User: The target is a Pseudomonadota NADPH-dependent FMN reductase-like domain-containing protein, possibly just one domain of it: MSSFKIAVIVGSTRRESINRKFAEALAKLGGDKMTFTFPRIDDLPLYNQDDEGNLAPSVVRFKSEIAAADGLLFVTPEHSRSIPAALKNAIDWGARPWGKNSWTGKIAAVTGTSGGVISTALAQQHLRQILGAQGVTLTGGEAYILFKPDLIDAQGNFTSDDTKKFLKGFLDQLAGLVGKHKN

The starting binder is this nanobody: DVQLVESGGGLVQPGGSLRLSCAASGFTFSDYEMGWFRQAPGKEREFIGAISSDGSRTWYAYSEKGRFTISRDNSKNTLYLQMNSLRPEDTAVYYCAAERPPRGTERYEAYWGQGTLVTVSS

The predicted pose of the binder on its target:
Amino acid sequence: MSSFKIAVIVGSTRRESINRKFAEALAKLGGDKMTFTFPRIDDLPLYNQDDEGNLAPSVVRFKSEIAAADGLLFVTPEHSRSIPAALKNAIDWGARPWGKNSWTGKIAAVTGTSGGVISTALAQQHLRQILGAQGVTLTGGEAYILFKPDLIDAQGNFTSDDTKKFLKGFLDQLAGLVGKHKN
Amino acid sequence: DVQLVESGGGLVQPGGSLRLSCAASGFTFSDYEMGWFRQAPGKEREFIGAISSDGSRTWYAYSEKGRFTISRDNSKNTLYLQMNSLRPEDTAVYYCAAERPPRGTERYEAYWGQGTLVTVSS
């Protein structure tokens, strides 16, 4: 068996997002056990129940990418003490139509970063509740990461050995749980 | 009158290659992202790959990495899918799609083609 396929869902759609940078550094750090994909969410139309009978191409794409993944990694900023609207929209589309919930049974880990000491903790707690309701099994532990200017170098690598060790352990936990689920 | 017309489907042997085309009319082709999807009997429609409106970026489903190549020619309003190393599991109806994602104040618009059948069999 080659490496596990992990779909990374970045809650920010901004080109220069610190959560995008963080997610990419995580993908590099975890590349020995996992292959990462980054499904777009910026092209999803606003969820509307009336549109479930003829899904938009971007929605079909997104659900296909989730279905193909062995596990998920959510990397979220915190907007209004919760997850961003675009991320909630993606979750809503993934859950519909009825009977076609793409989230159910998936293994996921949740993290995120911000420049403040809250470090997206409130968004992550909301996201855990949301994903739990969708039938997702989450890794134990928490990863609240303060985004300092020197967290990630110009090559996209974490600069601190302690940070690398902690985050590698976090990623290994995801890979381990995905491996147990597939067995 | 928006039309997306797929062509190039047919019967091909395992290991073979096939090139699909999608001719577009009735909209400004260069404003739209384009995608290829497929649906095998009894299965949900699944994503194969997509290409940006100017052709500068492509995205592929993980399972199709390295076997399929998407391209577009905006001067001919045509989208292409080159499929290599075909397997019986690739047997499906192949659809092209056009989508203008909701960005800023742009209207969301999306269209599906009618499909072309690809059969991979000995």
């Amino acid at each position: 068996m080659s490496s596990f396929k992990i779909a990374v869902i970045v809650g920010s759609t901004r080109r220069e997002s610190i959560n995008r940078k963080f997610a990419e550094a995580l993908a590099k750090l975890g590349g020995d056990k996992m292959t990462f994909t980054f499904p777009r969410i910026d092209d999803l139309p606003l969820y509307n129940q009336d549109d479930e009978g003829n899904l938009a191409p971007s929605v079909v794409r997104f659900k296909s990418e989730i279905a193909a993944a062995d596990g998920l990694l959510f990397v979220t900023p915190e907007h209004s003490r919760s997850i961003p609207a675009a991320l909630k929209n993606a979750i809503d589309w993934g859950a519909r139509p009825w009977g076609k919930n793409s989230w159910t049974g998936k293994i996921a880990a949740v993290t995120g970063t911000s420049g403040g000491v809250i470090s997206t903790a409130l968004a992550q707690q909301h996201l855990r509740q949301i994903l739990g309701a969708q039938g997702v099994t989450l890794t134990g532990g928490e990863a609240y990461i303060l985004f300092k200017p020197d967290l990630i170098d110009a090559q996209g690598n974490f600069t601190s050995d302690d940070t690398k060790k902690f985050l590698k352990g976090f990623l290994d936990q995801l890979a381990g749980l995905v491996g147990k689920h597939k067995n | 009158d928006v039309q997306l017309v797929e062509s190039g489907g047919g019967l091909v042997q395992p290991g073979g290659s096939l090139r699909l085309s999608c001719a577009a009319s009735g909209f400004t082709f260069s404003d739209y992202e384009m995608g290829w999807f497929r649906q095998a009997p009894g299965k949900e429609r699944e994503f194969i790959g997509a290409i940006s409106s100017d052709g500068s970026r492509t995205w592929y489903a993980y399972s199709e990495k390295g076997r399929f190549t998407i391209s577009r020619d905006n001067s001919k309003n045509t989208l292409y899918l080159q499929m290599n190393s075909l397997r019986p599991e690739d047997t499906a109806v192949y659809y092209c799609a056009a989508e203008r994602p909701p960005r800023g104040t742009e209207r969301y618009e999306a269209y599906w083609g009618q499909g072309t059948l690809v059969t991979v069999s000995s």

Where do they meet?

Reply: Around target P57, V60 and R61, a helical patch covered by the binder's framework F37, R45, F47 and W112, with CDR3 also resting on P57. Binder E33 and E44 form salt bridges with target R40 and K100, respectively. Numbering is sequential along each chain, not an antibody scheme. All structures and binding changes here are computed predictions, not measurements.

User: Does the binder swap R103E weaken binding?

Reply: Yes, predicted binding falls sharply. Binder R103, in CDR3, has no stable target contact, and the variant cannot be placed reliably. The swap reverses a charge, but the contacts do not explain the loss. The starting design remains the parent, meaning the best design so far, on which each variant is built.

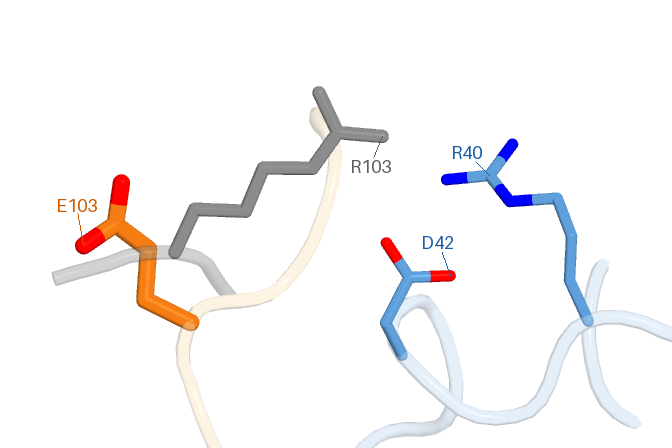
R103E overlaid on the parent's pose near target R40 and D42, with the old side chain gray, the new one orange and target residues blue. Only one of the repeated predictions is pictured each time, with dashes for its possible hydrogen bonds; the text goes by what most predictions agree on, which may be fewer bonds.

User: Claim: the variant with E99V and Y108F binds about as well as the parent. True or false?

Reply: True, they are predicted to bind about equally, and the parent stays. In CDR3, valine 99 keeps the packing against target P57, loses the hydrogen bonds to target S58 and removes a negative charge near target D43. Those effects may offset each other. Phenylalanine 108 covers target P45 and A56 as tyrosine does, without the hydroxyl.

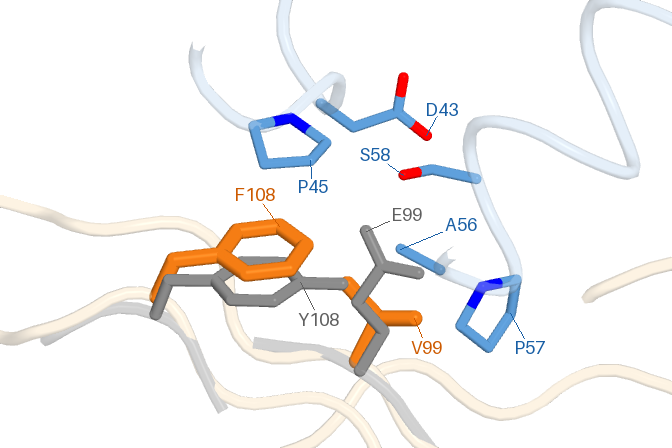
E99V and Y108F beside target D43, P45, A56, P57 and S58.

User: Up, down, or flat: binding after E33G with E106T?

Reply: Down, steeply, in the prediction. The variant's placement is uncertain, but glycine at CDR1 position 33 cannot make glutamate's salt bridge to target R40. Binder E106, in CDR3, has no lasting contact to give up. The bridge is a plausible cause, though the pair does not isolate it.

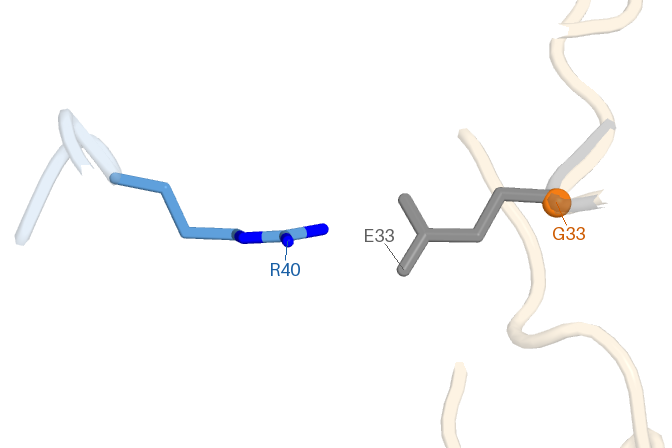
E33G superimposed on the parent's pose beside target R40.

User: Does P101S weaken binding?

Reply: Yes, modelled binding is much weaker. Binder P101 rests against target D43, while the serine variant has no dependable pose. Proline's ring may supply packing or a CDR3 shape that a small polar side chain cannot.

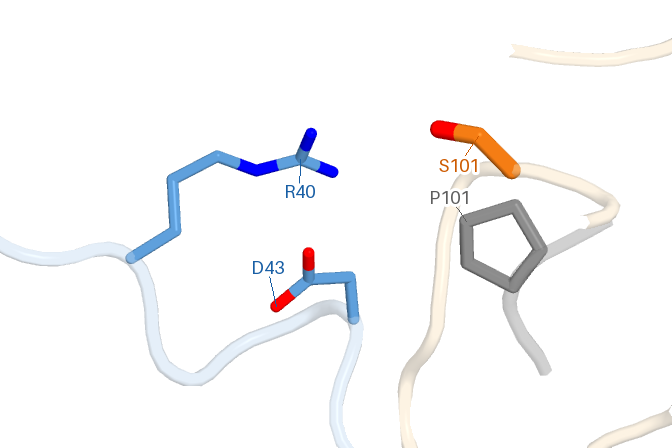
P101S on the parent's pose, with target R40 and D43.

User: Claim: E106T with Y108S leaves binding about the same. True or false?

Reply: False; the variant is predicted to bind better and becomes the parent. Where glutamate has no steady partner, binder T106 packs against target L46, and their backbones share a hydrogen bond. Binder S108 only grazes target P45 and A56, which tyrosine covers. Elsewhere, binder R107 gains a salt bridge to target D51, binder Y62 reaches target T37, and binder E99 no longer sits near the like charge of target D43. Shedding a ring and a charge may let CDR3 settle against this acidic loop, but neither swap earns the credit alone.

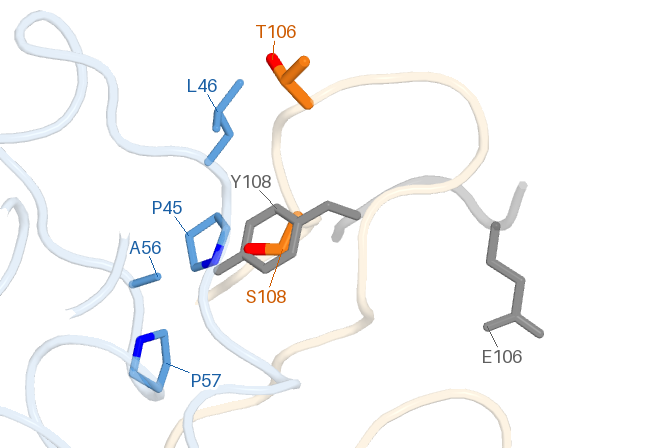
E106T and Y108S with target P45, L46, A56 and P57.

User: Up, down, or flat after A97R with T106V?

Reply: Down, by a large predicted margin. No reliable pose emerges. In the parent, binder A97 sits against target P57 at the base of CDR3, where a long, charged arginine may not fit. Valine keeps threonine's shape at binder 106, next to target L46, but lacks its hydroxyl. Either swap could contribute.

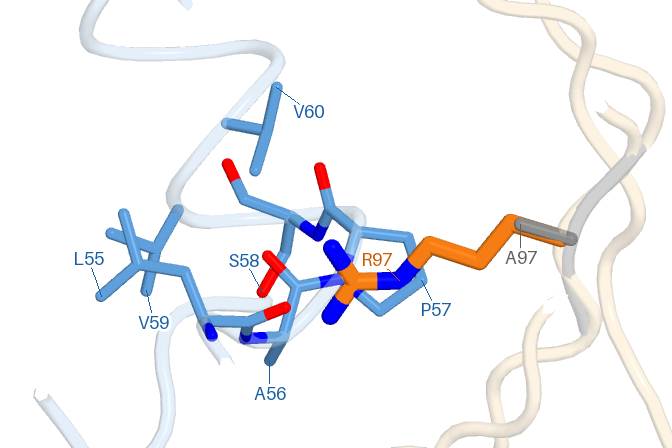
A97R overlaid on the parent's pose, alongside target L55 through V60.

User: Does S108D weaken binding?

Reply: Yes, the computed loss is large. Serine's light touch on target P45 and A56 disappears, as does the hydrogen bond from binder W112 to the backbone of target L55. A carboxylate is costly to shield from water and probably suits this nonpolar patch poorly.

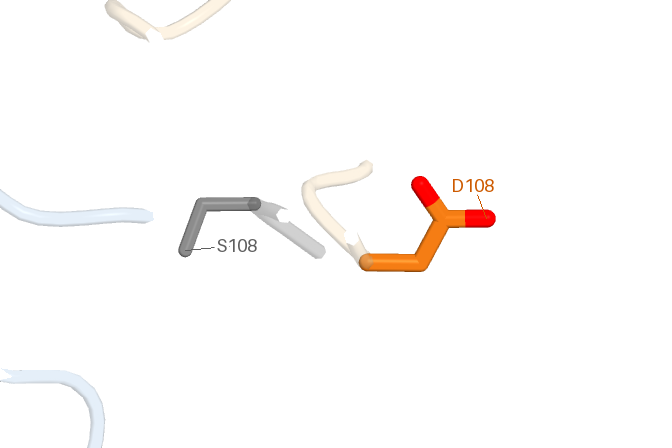
S108D, with the parent laid onto the variant's pose.

User: Claim: the variant carrying R107Y and A110G matches the parent. True or false?

Reply: False; it is expected to bind worse. Tyrosine at binder 107 loses arginine's salt bridge to target D51, and glycine at 110 lacks the methyl group that rests on target P57. Binder F47 gains contact with target E65, apparently too little to offset these CDR3 losses.

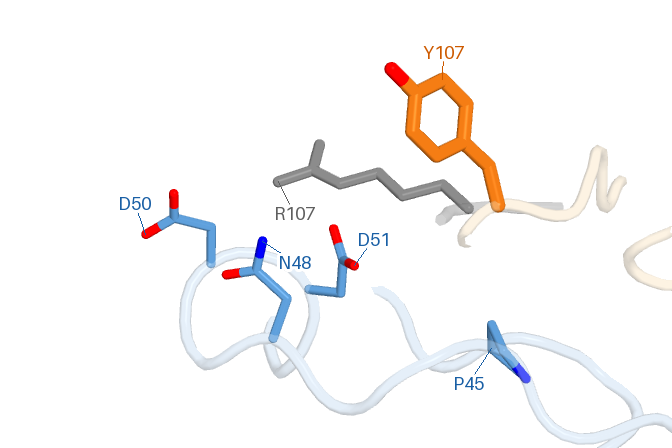
R107Y near target P45, N48, D50 and D51.

User: Up, down, or flat with E33Q and E99H?

Reply: Down, and far down, by prediction. Neutral glutamine at binder 33 only brushes target R40 and D43, leaving no salt bridge. Histidine at 99 still meets target P57 but loses glutamate's hydrogen bonds to target S58. Two polar anchors go together, so their shares are unknown.

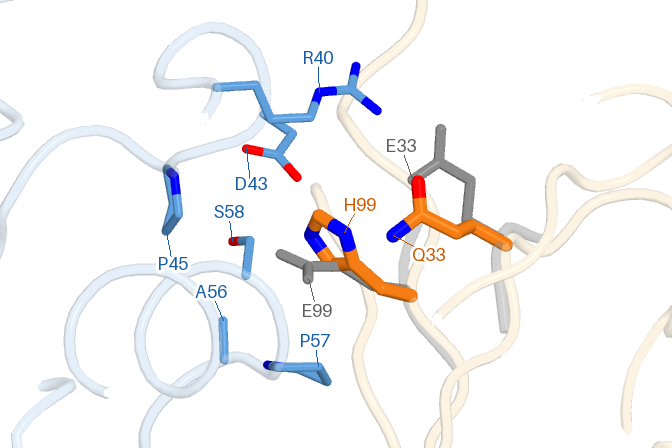
E33Q and E99H with target R40, D43, P57 and S58.

User: Does W59D weaken binding?

Reply: No, it strengthens predicted binding, and this variant becomes the parent. Binder W59, in CDR2, leans on target R40, whereas aspartate has no persistent target contact. Binder R57 also ends up near target R40, normally an unfavorable pairing. Aspartate might ease that concentration of positive charge, but the contacts alone do not explain the gain.

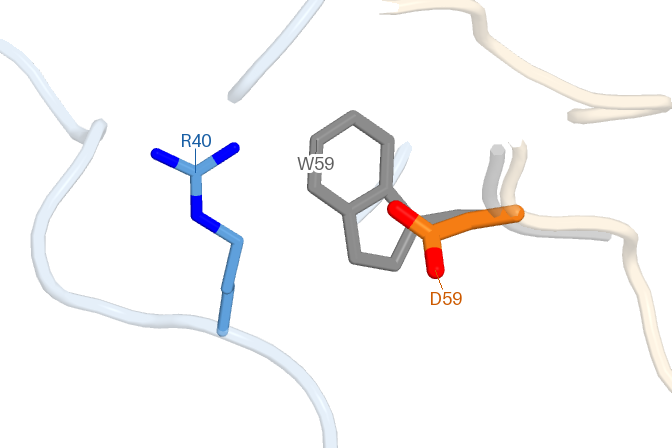
W59D beside target R40.

User: Claim: S108G with Y111M binds about as well as this parent. True or false?

Reply: False; its modelled binding is far worse. Glycine 108 gives up the slight contact with target P45 and A56, and binder T106 loses both its hydrogen bond and its packing with target L46. At CDR3 position 111, tyrosine and methionine alike only skim target P57. The visible damage lies around binder 106 to 108, though either swap may be involved.

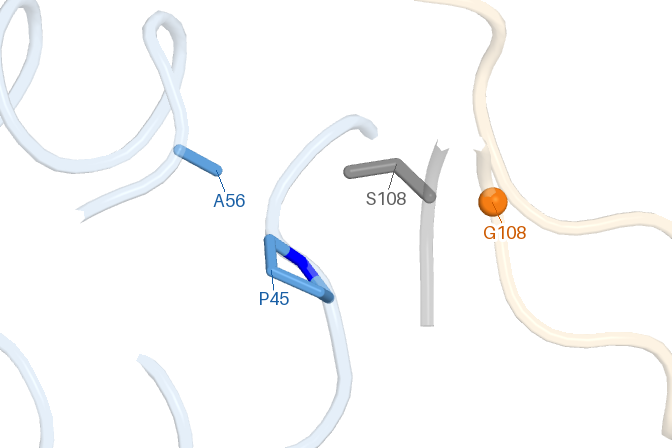
S108G with target P45 and A56.

User: Up, down, or flat: binding after E99S?

Reply: Down, with a large predicted drop. Binder E99 packs against target P57 and S58 and hydrogen bonds to the latter's backbone and side chain. Serine keeps none of this, and binder R57 moving away from target R40 does not rescue it. Serine is probably too small to reach. Valine, tolerated alongside Y108F in an earlier parent, at least retains the packing on target P57.

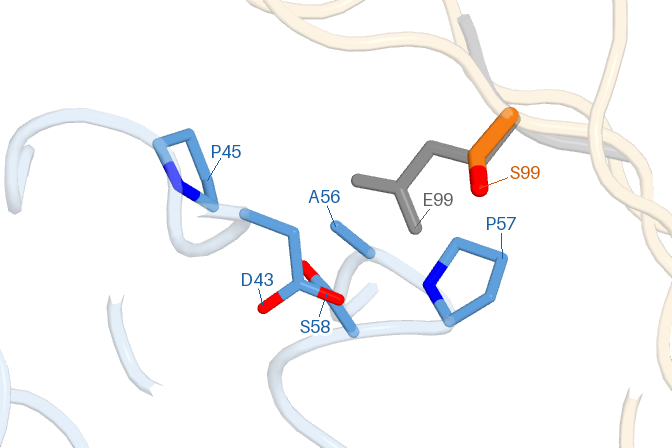
E99S near target D43, P45, A56, P57 and S58.

User: Does S108G on its own weaken binding?

Reply: Yes, predicted binding is weaker, though less so than with Y111M added. Again binder 108 leaves target P45 and A56, and binder T106 detaches from target L46, so this swap suffices for that disruption. Glycine's flexibility may loosen CDR3. The larger loss for the pair suggests that Y111M has a cost of its own, which its contacts do not reveal.

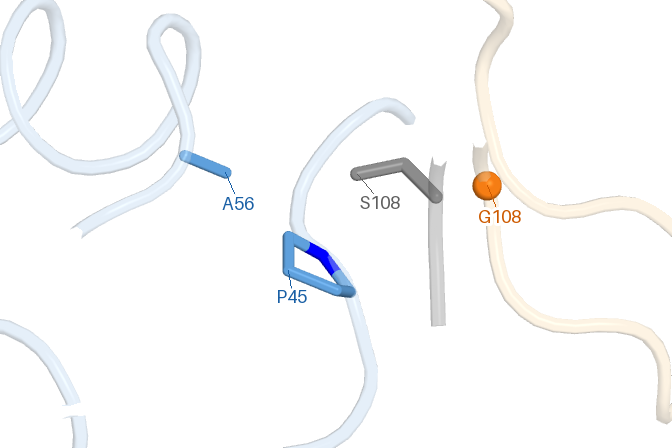
The single swap S108G beside target P45 and A56.

User: Claim: the R107E variant and the parent bind about equally. True or false?

Reply: False; the variant is computed to bind worse. Binder R107 packs against target D51 and pairs with its charge, while glutamate finds no stable partner. Neighboring binder T106 also loses its hold on target L46. Together with the tyrosine variant, this suggests that a positive charge here helps fasten the loop.

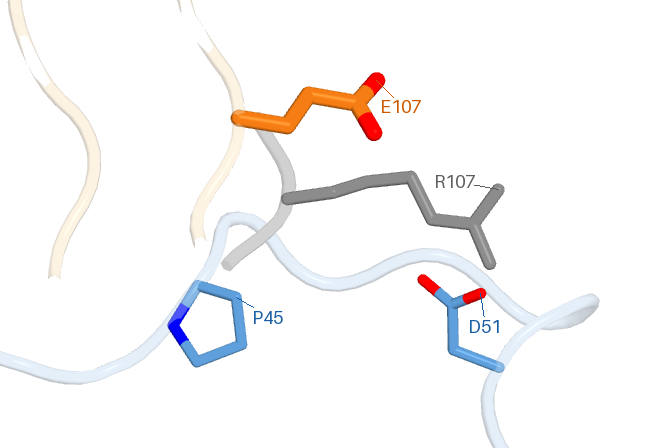
R107E with target P45 and D51.

User: Up, down, or flat after P101K?

Reply: Up, in the prediction, so this variant is the new parent. Proline at binder 101 makes only glancing contact with target D43 in the outgoing parent. Lysine hydrogen bonds to the backbone of target L44 and lies against target P45. Its long carbon chain and terminal amine seem to offer a reach that serine lacks, so one poor substitution need not rule out a position.

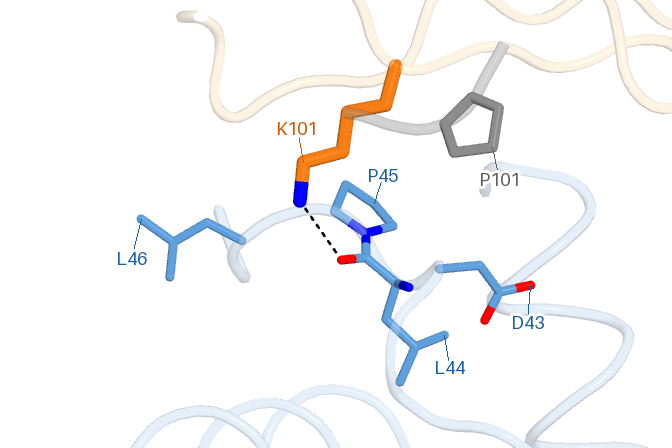
P101K alongside target D43, L44, P45 and L46.

User: Does K101W with S108V weaken binding?

Reply: Yes, it is predicted to weaken greatly. Both new side chains pack against target P45, but lysine's hydrogen bond to target L44 is gone, along with the contacts between binder T106 and target L46. Nonpolar bulk appears a poor trade for these backbone bonds, although the swaps cannot be judged separately.

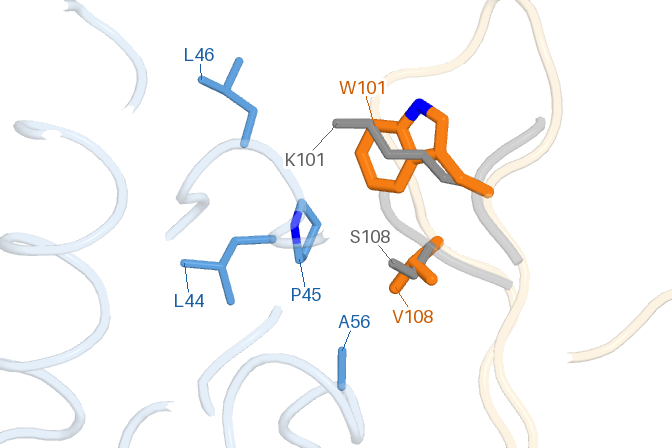
K101W and S108V with target L44, P45, L46 and A56.

User: Claim: A98M with T106Y leaves binding about level. True or false?

Reply: True, predicted binding is about equal, so the parent is kept. Tyrosine 106 preserves the packing and backbone hydrogen bond with target L46, and methionine at CDR3 position 98, like alanine, hardly meets target P57. Binder R107 gains contact with target N48, while binder A110 gains a backbone hydrogen bond to target N54 and packing on target A56. Binder E33, however, leaves target R40 and D43, losing its salt bridge, and binder E99 stops packing against target S58. The gains and losses may cancel.

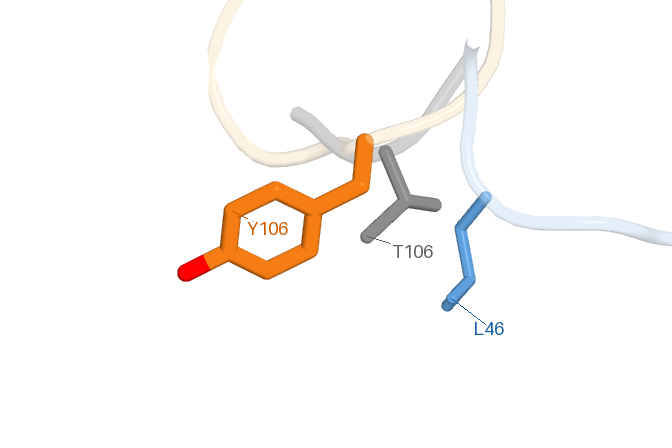
T106Y beside target L46.

User: Which design ranks highest overall?

Reply: The one carrying W59D, P101K, E106T and Y108S. It is predicted to bind far better than the start, with a confidently modelled interface: DVQLVESGGGLVQPGGSLRLSCAASGFTFSDYEMGWFRQAPGKEREFIGAISSDGSRTDYAYSEKGRFTISRDNSKNTLYLQMNSLRPEDTAVYYCAAERKPRGTTRSEAYWGQGTLVTVSS

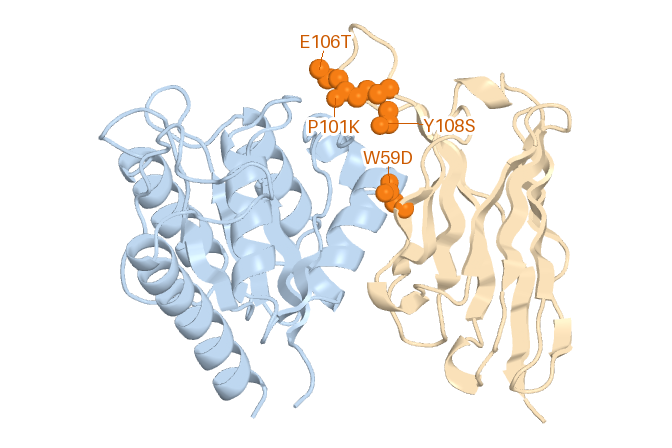
The whole final complex, with the target pale blue, the binder pale orange and the side chains that differ from the start as orange spheres.

User: What does this target want from a binder?

Reply: The predictions favor a binder that covers the helix at target P57, V60 and R61 while holding the loop from target L44 to D51. Binder F37, R45, F47 and W112 supply much of the cover, though no variant tests them, with small alanines at 97 and 110 against target P57.

Along the loop, they favor lysine at binder 101 to reach the backbone of target L44, a backbone hydrogen bond from binder 106 to target L46, which threonine and tyrosine both allow, and arginine at binder 107 for target D51. Small, neutral serine suits binder 108. The best design also keeps binder E33 for target R40 and binder E99 for target S58, and aspartate outranks tryptophan at binder 59 for unclear reasons.

In the binder, the predictions disfavor glutamate at 103 or 107, aspartate or glycine at 108, and serine at 99 or 101. Removing the charge at 33, or putting arginine at 97, tryptophan at 101 or methionine at 111, also looks risky, though that evidence comes only from paired swaps.